# A nanobody against a DUF961 protein, swap by swap

Our target is a DUF961 domain-containing protein from Flavonifractor.

Target sequence: MPKIVGVVRTSFTAKDGTQISGRTFFTEEPVKPDQGIGQRTDRFFLSDAKLATLSFKPDLALGFEVQILYNRYGKVENLVLIDQLDSDLEVET

Starting nanobody, numbered sequentially along the chain: QVKLEESGGGSVQAGGSLRLSCAASGHISKISLMGWFRQVPGKEREGVARINTGNGYTWYADSVRDRFTISQDNAKNTVYLQMNSLKLEDTAIYYCTLEYVRRLTYNSGGDVWGQGTQVTVSS

In silico complex, binder last:
Amino acid sequence: MPKIVGVVRTSFTAKDGTQISGRTFFTEEPVKPDQGIGQRTDRFFLSDAKLATLSFKPDLALGFEVQILYNRYGKVENLVLIDQLDSDLEVET
Amino acid sequence: QVKLEESGGGSVQAGGSLRLSCAASGHISKISLMGWFRQVPGKEREGVARINTGNGYTWYADSVRDRFTISQDNAKNTVYLQMNSLKLEDTAIYYCTLEYVRRLTYNSGGDVWGQGTQVTVSS
Repeated sequence: MPKIVGVVRTSFTAKDGTQISGRTFFTEEPVKPDQGIGQRTDRFFLSDAKLATLSFKPDLALGFEVQILYNRYGKVENLVLIDQLDSDLEVET
Repeated sequence: QVKLEESGGGSVQAGGSLRLSCAASGHISKISLMGWFRQVPGKEREGVARINTGNGYTWYADSVRDRFTISQDNAKNTVYLQMNSLKLEDTAIYYCTLEYVRRLTYNSGGDVWGQGTQVTVSS
């Protein structure tokens, strides 16, 4: 599962002069041992409108694993945090 | 209800070290962060260090990077802040925090804060 290793406030002016803002996410995932060494990385942008639909606070998501969901055009549509509730580390339940 | 119990604050000479501890009781989700904020009187609270208690991933404010280390003891539900090479500007009230990463939809009371512990660095 990809892990978020960077969340960067990103804004730019579109060709028509519109100000667009959001966050750029950087992820990493171990390269499979039979394919190489190190980390596979990716990056993608989510606009403020898309960020508002996430089930989590993106600015606090550093270090969390996510499932990346793409729309039919190959653009990132959603991020889903991997839930680890009920692990042995939560023994005070 | 999660409760946070802080310890380890006090006074130290510049260049010295202190270790803060924060013990959490109650149910702690791995989808949360523990860490510290600090506040100098008359200024806004600022984040100091955070740890993802599930996988150990850490974050530090630039002003404390390479001087402070956050760590955890999984068996005790406790996080530690080792503060080395302390400077006068590190003088503040330090609050242990638990921050929820998921957007809360029903019975959450919000983020959890300790009572604060004074850290004073003198020359």

Every structure and binding effect we discuss is predicted by computer, and none is measured.

## CDR2 and CDR3 along the target's loop

We begin with three swaps in the binder: I28A, Y57W and D111T. I28 has no lasting contact, Y57 lies against the target's K3, V5, L62 and G63, and D111 forms a salt bridge with target K57.

This variant ranks far worse than the starting design, which remains our template, the best design so far. It cannot be placed reliably on the target. The bulkier ring or the lost charge could be responsible, but we cannot separate them.

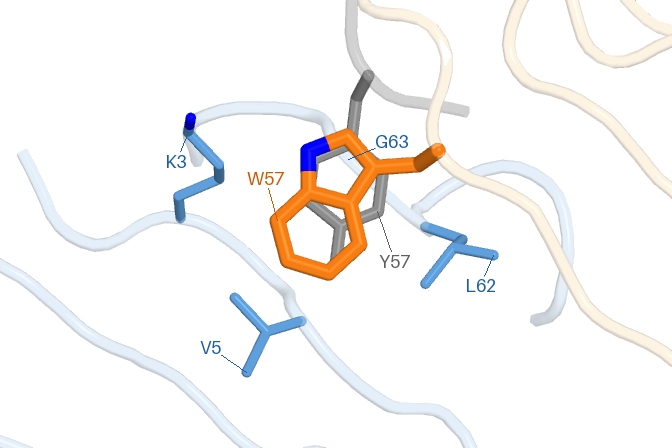
Y57W beside target K3, V5, L62 and G63, with the old side chain gray, the new one orange and target residues blue. The close-ups each come from a single predicted structure, whose polar contacts are dashed; only those that persist from model to model count as bonds in the text.

Next come V101A, R103K and G109S, all in CDR3. V101 pairs its backbone with target K57 and touches target L60 and F64. R103 hydrogen bonds to the target backbone at L51, L54, S55 and F56, while G109 has no regular partner.

The variant underperforms in silico. The binder shifts, K103 holds no stable contact, and S109 only grazes target K57. A101 keeps its backbone bond but trades target F64 for L89. CDR3 seems to lose its seating, though no single swap can be blamed.

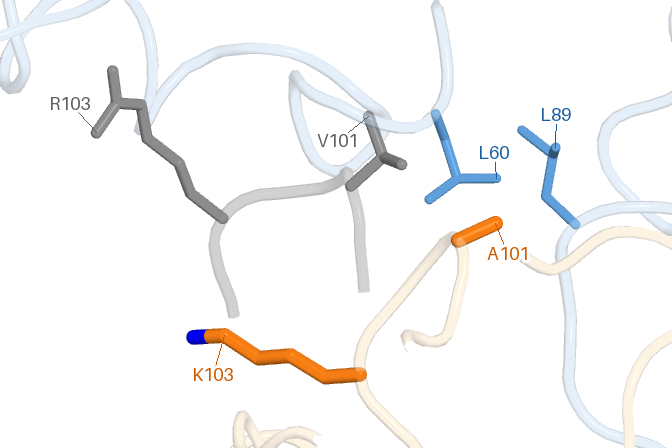
R103K and V101A with target L60 and L89, the old binder overlaid on the new pose.

Now take Y57P, V101L and R102Q. Y57 covers the patch around target L62, V101 sits against target L60 and F64, and R102 bonds to the backbone of target L81.

The ranking is far worse, and no dependable complex emerges. Proline removes an aromatic surface and constrains the backbone, while leucine may crowd the space valine fills. Either could contribute.

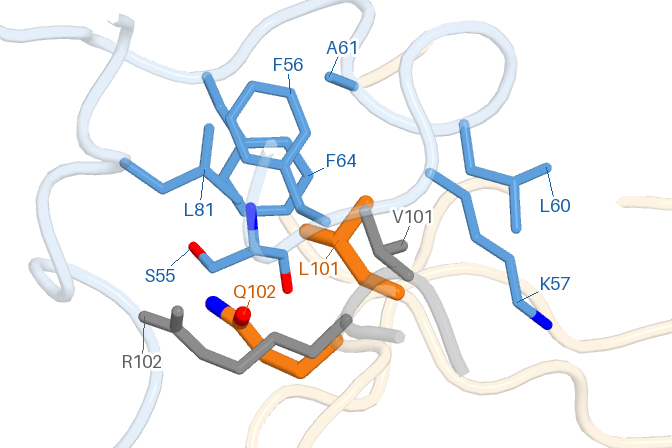
V101L and R102Q near target K57, L60, F64 and L81.

## The hydrophobic patch around target F64

Here is a single swap in CDR1, L33I. The leucine touches target L60 and F64.

This one ranks better and becomes the template. I33 touches only F64, but binder W59 now reaches target L60, and binder N52 gains a hydrogen bond to the backbone of target L62. Moving the side chain's branch closer to the backbone probably lets neighboring CDR2 settle against the target.

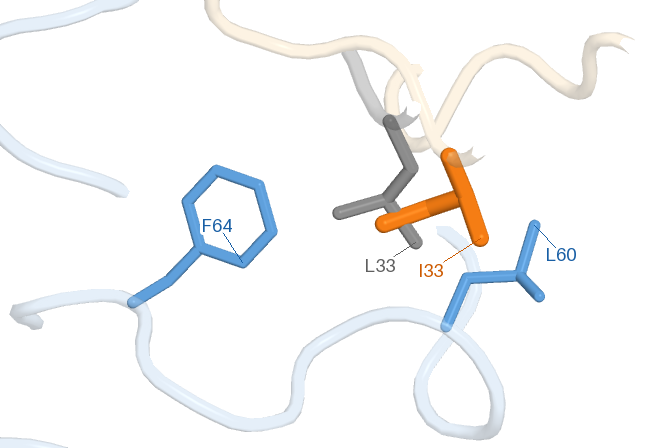
L33I beside target L60 and F64.

On that template we have I31L, R102T and Y106H. I31 rests on target F64 and R102 on target L81, while Y106 makes no sustained contact.

The variant outperforms the template in silico, so all three swaps carry forward. L31 now lies against the target's helical residues D83 and Q84, T102 also meets Q84, and H106 stays free. Binder Y57 picks up target V5. A better fit along that helix is a plausible reason, but the credit belongs to the set.

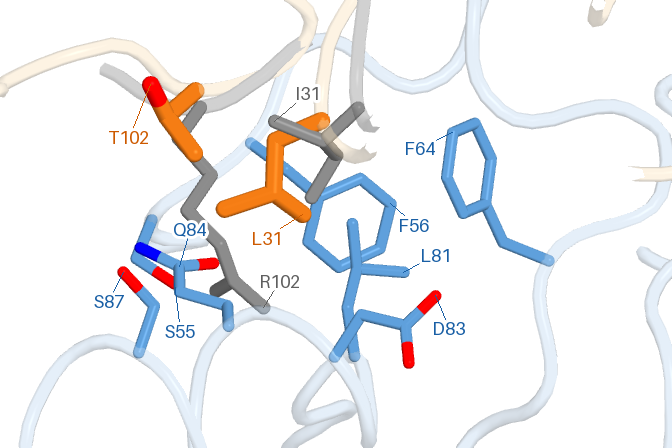
R102T and I31L among target F64, L81, D83 and Q84.

What about V101R alone? Besides its backbone bond to target K57, the valine now nestles among target L60, A61, F64 and L81.

It ranks far worse, with no trustworthy placement of the binder. Here the swap is isolated. Arginine is long and charged, and this small nonpolar hollow probably offers neither room for it nor a partner for its charge.

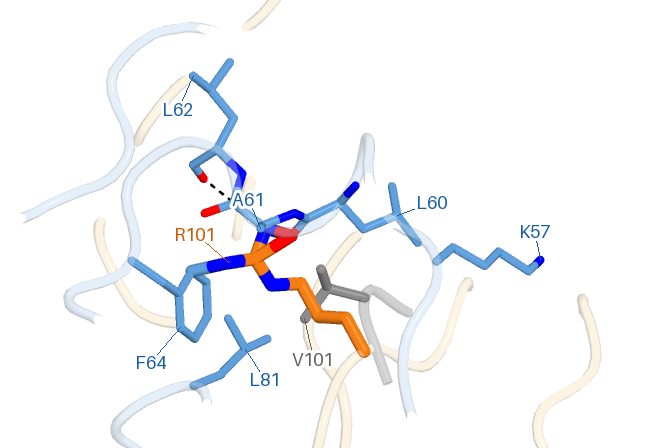
V101R amid target L60, A61, F64 and L81.

The next variant combines L31I, Y57F and V101G. L31 touches target D83 and Q84, Y57 spans target K3, V5, L62 and G63, and V101 fills the hollow we just met.

In silico, it underperforms by a wide margin. The binder sits differently: I31 meets target L60, F64 and Q84, F57 loses target K3, and G101 only brushes L60. Glycine likely leaves the hollow unfilled and loosens CDR3, although the other swaps may contribute.

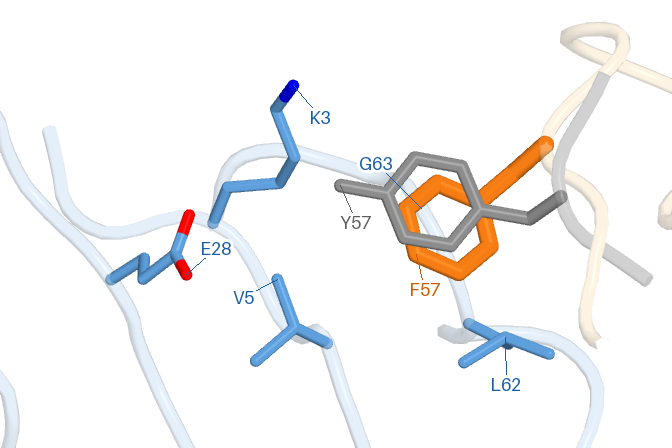
Y57F with target K3, V5, E28, L62 and G63.

Consider L31F, Y57F and W59K. Again L31 starts on target D83 and Q84, and Y57 on the patch around target G63. W59 covers target L60 and L62.

The result ranks far worse. F31 spreads across target F64, L81, D83, Q84 and S87, but F57 loses target K3 and V5, K59 finds no partner, and binder I33 leaves F64. Broader contact in CDR1 apparently cannot make up for the nonpolar packing lost elsewhere.

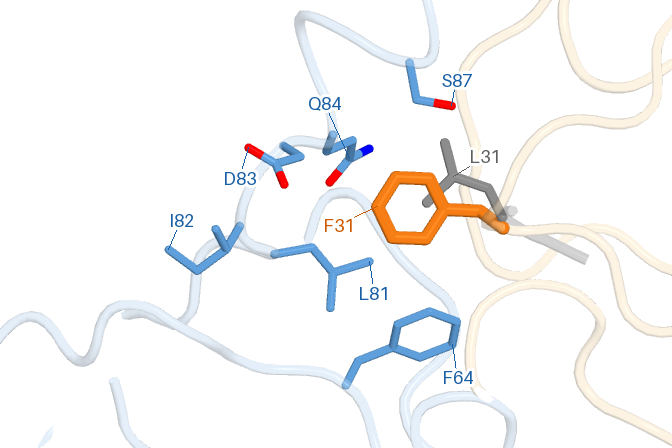
L31F alongside target F64, L81, D83, Q84 and S87.

## The edges of CDR3 and CDR1

D111R reverses a charge near the end of CDR3. In this template, the aspartate only skims target K57.

This single swap ranks far worse. R111 has no stable contact, the binder shifts, and its Y57 and W59 lose target V5 and L60, respectively. Repulsion between the arginine and target K57 is a reasonable inference. Charge can matter even where direct contact is light.

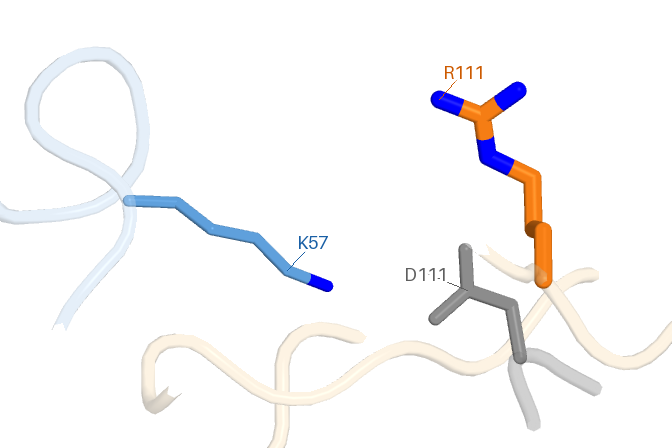
D111R and target K57.

N107T changes another CDR3 residue, one with no persistent contact with the target.

The ranking is essentially unchanged, and the template keeps N107. Threonine makes no lasting contact either, so the interface probably has little way to distinguish these small polar side chains.

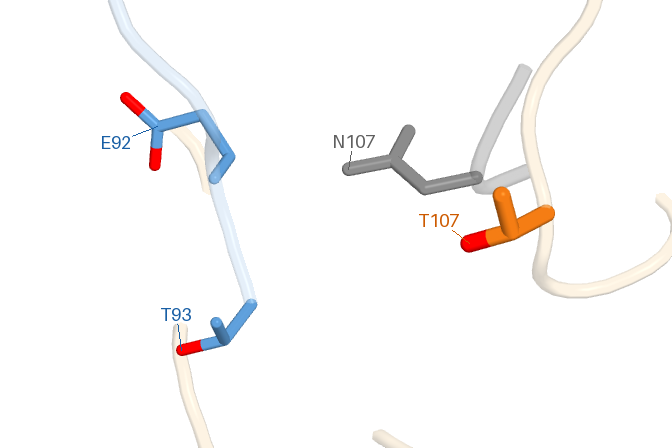
N107T shown with target E92 and T93.

Now we have K30S, L31Y and T102H. K30 touches target D83, T102 touches target Q84, and L31 touches both.

The variant comes out roughly level with the template, which stays. S30 meets target L85, Y31 meets target F64 and D83, and H102 meets target L81. This edge seems to accept different arrangements, with new contacts offsetting those given up.

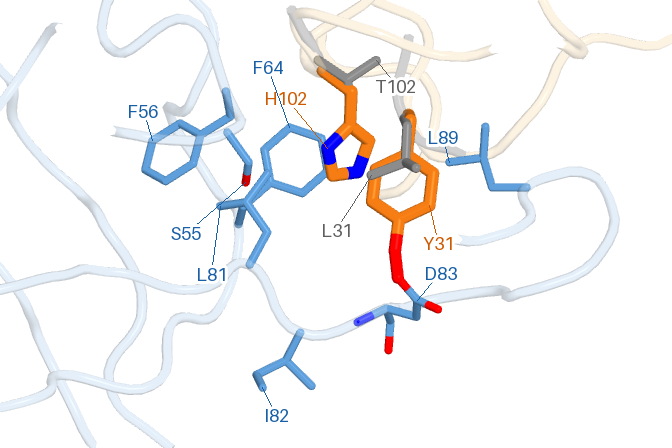
L31Y and T102H near target F64, L81 and D83.

## The target's exposed backbone and the neighboring hollow

Next are N52D, R103S and D111G. N52 bonds to the backbone of target L62 and touches target F64. R103 bonds to the target backbone at L51, L54, S55 and F56, and D111 lies near target K57.

The variant underperforms heavily in silico, and its position on the target is uncertain. Serine is probably too short to replace arginine's bonds, and aspartate lacks asparagine's side-chain hydrogen bond donor. Losing the charge at 111 may add to the cost.

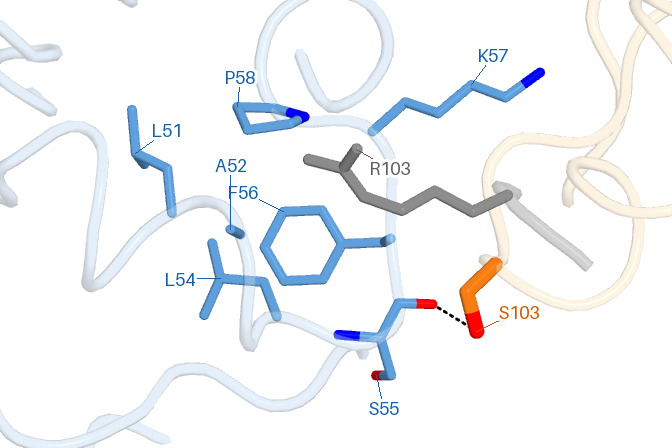
R103S beside target L51, A52, L54, S55 and F56.

Then come K30R, N55T and R103K. K30 leans on target D83, N55 bonds to the backbone of target G63, and R103 holds the backbone stretch we just described.

Together they rank better and give us a new template. R30 adds a salt bridge to D83, while T55 touches G63 without the hydrogen bond. K103 bonds to the backbone of target L51, A52 and L54 and keeps the backbone pairing with target S55.

The salt bridge may help, and lysine suits the carbonyl oxygens exposed at a helix end. Recall that K103 made no stable contact alongside V101A and G109S. What a swap does evidently depends on its surroundings.

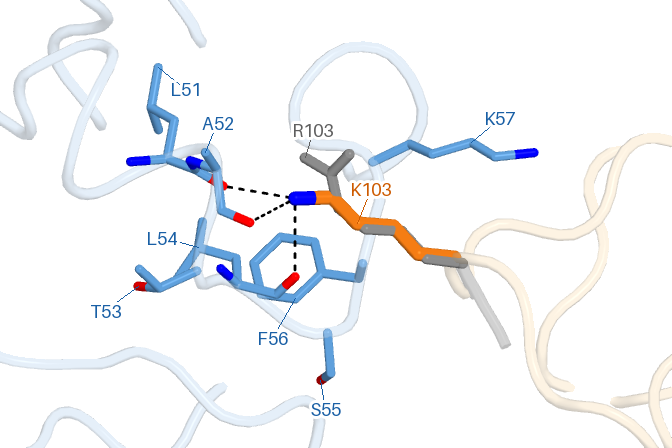
R103K with target L51, A52, L54, S55 and F56.

We turn to N52T, V101T and T102I. N52 bonds to the backbone of target L62, V101 occupies the nonpolar hollow, and T102 touches target Q84.

This combination ranks worse. T52 loses the bond, and I102 turns to target L89 and V91. T101 gains a bond to the backbone of target L60 but loses target A61 and L81, while binder R50 and W59 come away from L60. The new polar contact probably does not repay the lost packing.

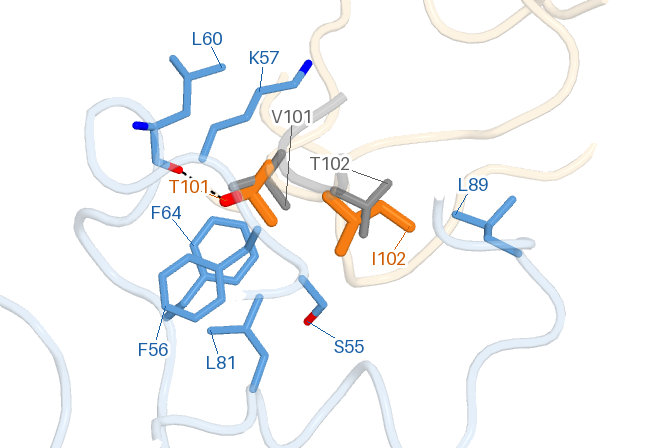
V101T and T102I among target K57, L60, F64, L81 and L89.

Another variant carries R50F, V101S and T102E. R50 rests against target L60, V101 is in its hollow, and T102 is beside target Q84.

It ranks far worse and yields no convincing bound arrangement. Serine may be too small and polar for the hollow, and glutamate may sit uneasily near target D83, but we have no contacts to check either idea.

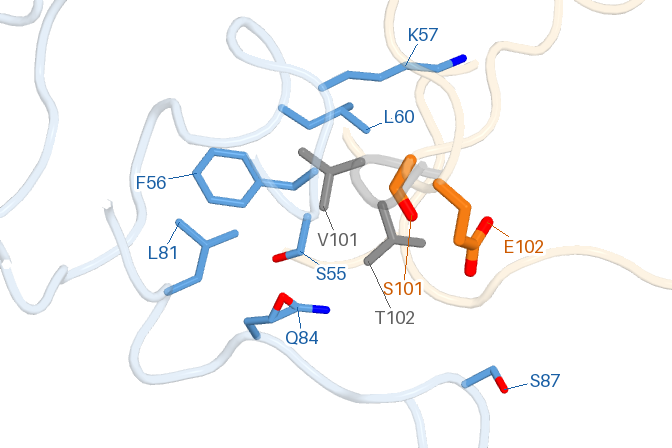
V101S and T102E near target K57, L60, L81 and Q84.

## From the target's D83 helix to its G63 loop

L31I, T55N and T102R each restore a starting residue. In the template, L31 touches target D83 and Q84, T55 touches target G63, and T102 touches Q84.

The variant underperforms in silico. I31 returns to target F64, and N55 and R102 regain their bonds to the backbone of target G63 and L81. R102 also forms a salt bridge with D83, while binder R30 loses its own. The two arginines may be competing for one acid.

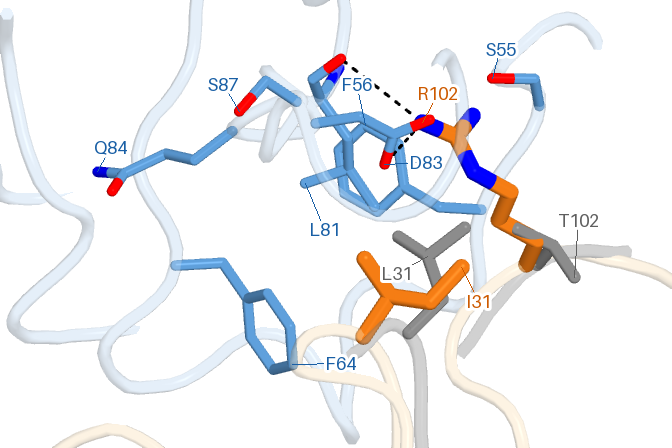
T102R and L31I with target F64, L81, D83 and Q84.

Now consider S32H, T55R and E99Q. S32 lightly touches target F64, T55 lies on target G63, and E99 lies against target L60.

The ranking is far worse, even though R55 forms a salt bridge with target E65. H32 and Q99 keep their predecessors' contacts, but binder L31, R50 and Y57 lose target Q84, L60 and V5, respectively. Other packing is gained, so the contacts do not readily explain so large a drop.

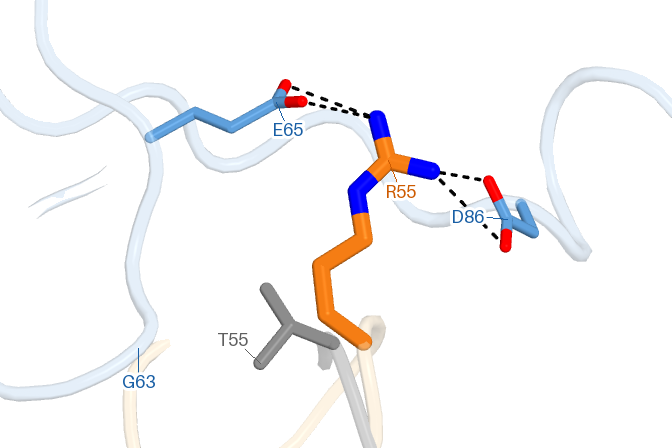
T55R with target G63, E65 and D86, the old binder overlaid on the new pose.

Take L31H, Y57H and E99Q. L31 sits on target D83 and Q84, Y57 spans target K3, V5, L62 and G63, and E99 touches target L60.

This set greatly underperforms the template in silico. H31 moves to target F64 and L81 and bonds to the backbone of target I82. H57 retains only G63, and Q99 stays on L60. Reduced coverage at 57 is one likely cost, though both variants containing E99Q fare poorly, so that charge may matter too.

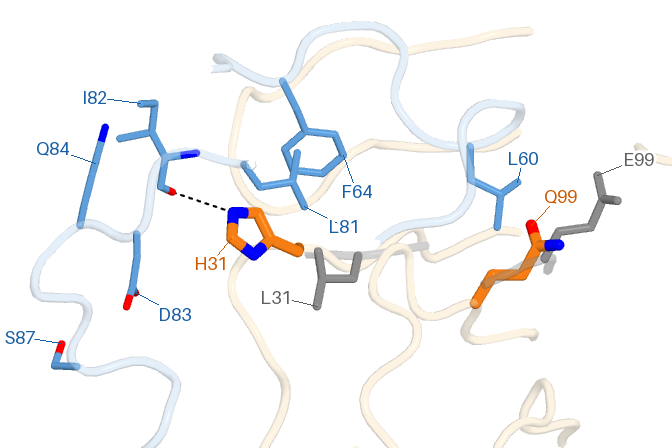
L31H and E99Q near target L60, F64, L81 and I82.

Here are I33E, N52Y and Y100I. I33 and N52 both touch target F64, N52 also bonds to the backbone of target L62, and the backbone of Y100 bonds to target K57.

The variant ranks far worse, with no reliable docking. A charge beside F64 and a large ring in asparagine's place could each disrupt the nonpolar center of the interface.

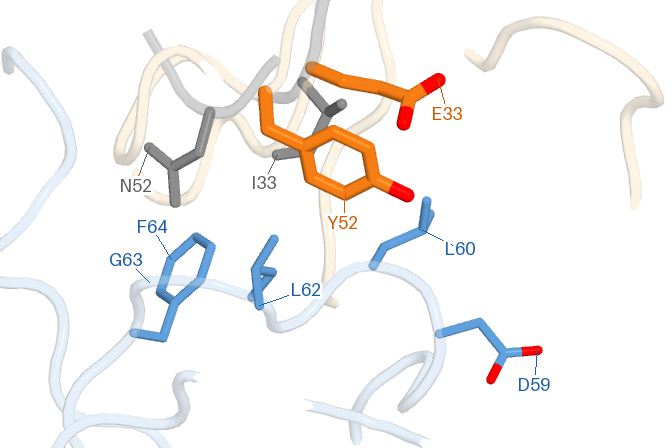
N52Y and I33E beside target L60, L62, G63 and F64.

## The interface as a whole

The best design carries K30R, I31L, L33I, N55T, R102T, R103K and Y106H. It ranks far better than the start, and its interface is predicted with moderate confidence.

Its sequence: QVKLEESGGGSVQAGGSLRLSCAASGHISRLSIMGWFRQVPGKEREGVARINTGTGYTWYADSVRDRFTISQDNAKNTVYLQMNSLKLEDTAIYYCTLEYVTKLTHNSGGDVWGQGTQVTVSS

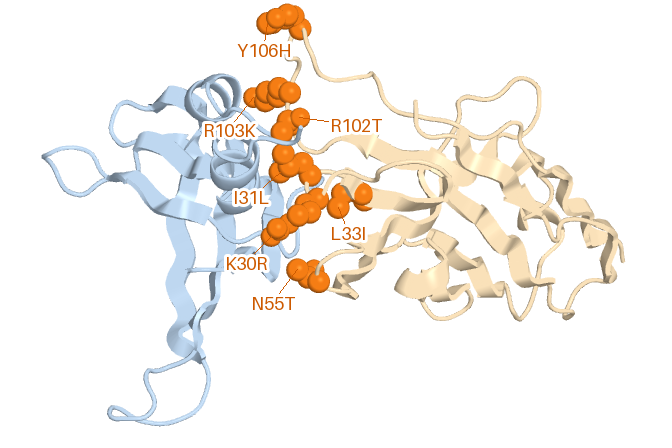
The final complex, with the target pale blue, the binder pale orange and side chains that differ from the start as orange spheres.

So what does this target want? At the center, the predictions favor compact nonpolar side chains: isoleucine at binder position 33 against target F64, and valine at 101 among target L60, A61, F64 and L81. L33I is the only gain traced to a single swap. Every variant replacing V101 ranks worse, though only arginine is tested alone. Nearby, the favored designs keep the binder's aromatic Y57 and W59 over target L62, with N52 bonding to its backbone.

Around that center, the predictions favor complementary polar groups. Binder position 103 suits a long, positive side chain reaching the target backbone around L51 to F56, and position 111 an acid facing target K57. Binder R30, L31 and T102 fit the helix at target D83 and Q84, although this edge tolerates alternatives and the evidence comes from grouped swaps.

The predictions argue against putting charge in the hollow at 101, placing a positive residue at 111, or stripping aromatic packing from CDR2. An extra hydrogen bond or salt bridge is not enough on its own, and they favor designs that keep the nonpolar center seated.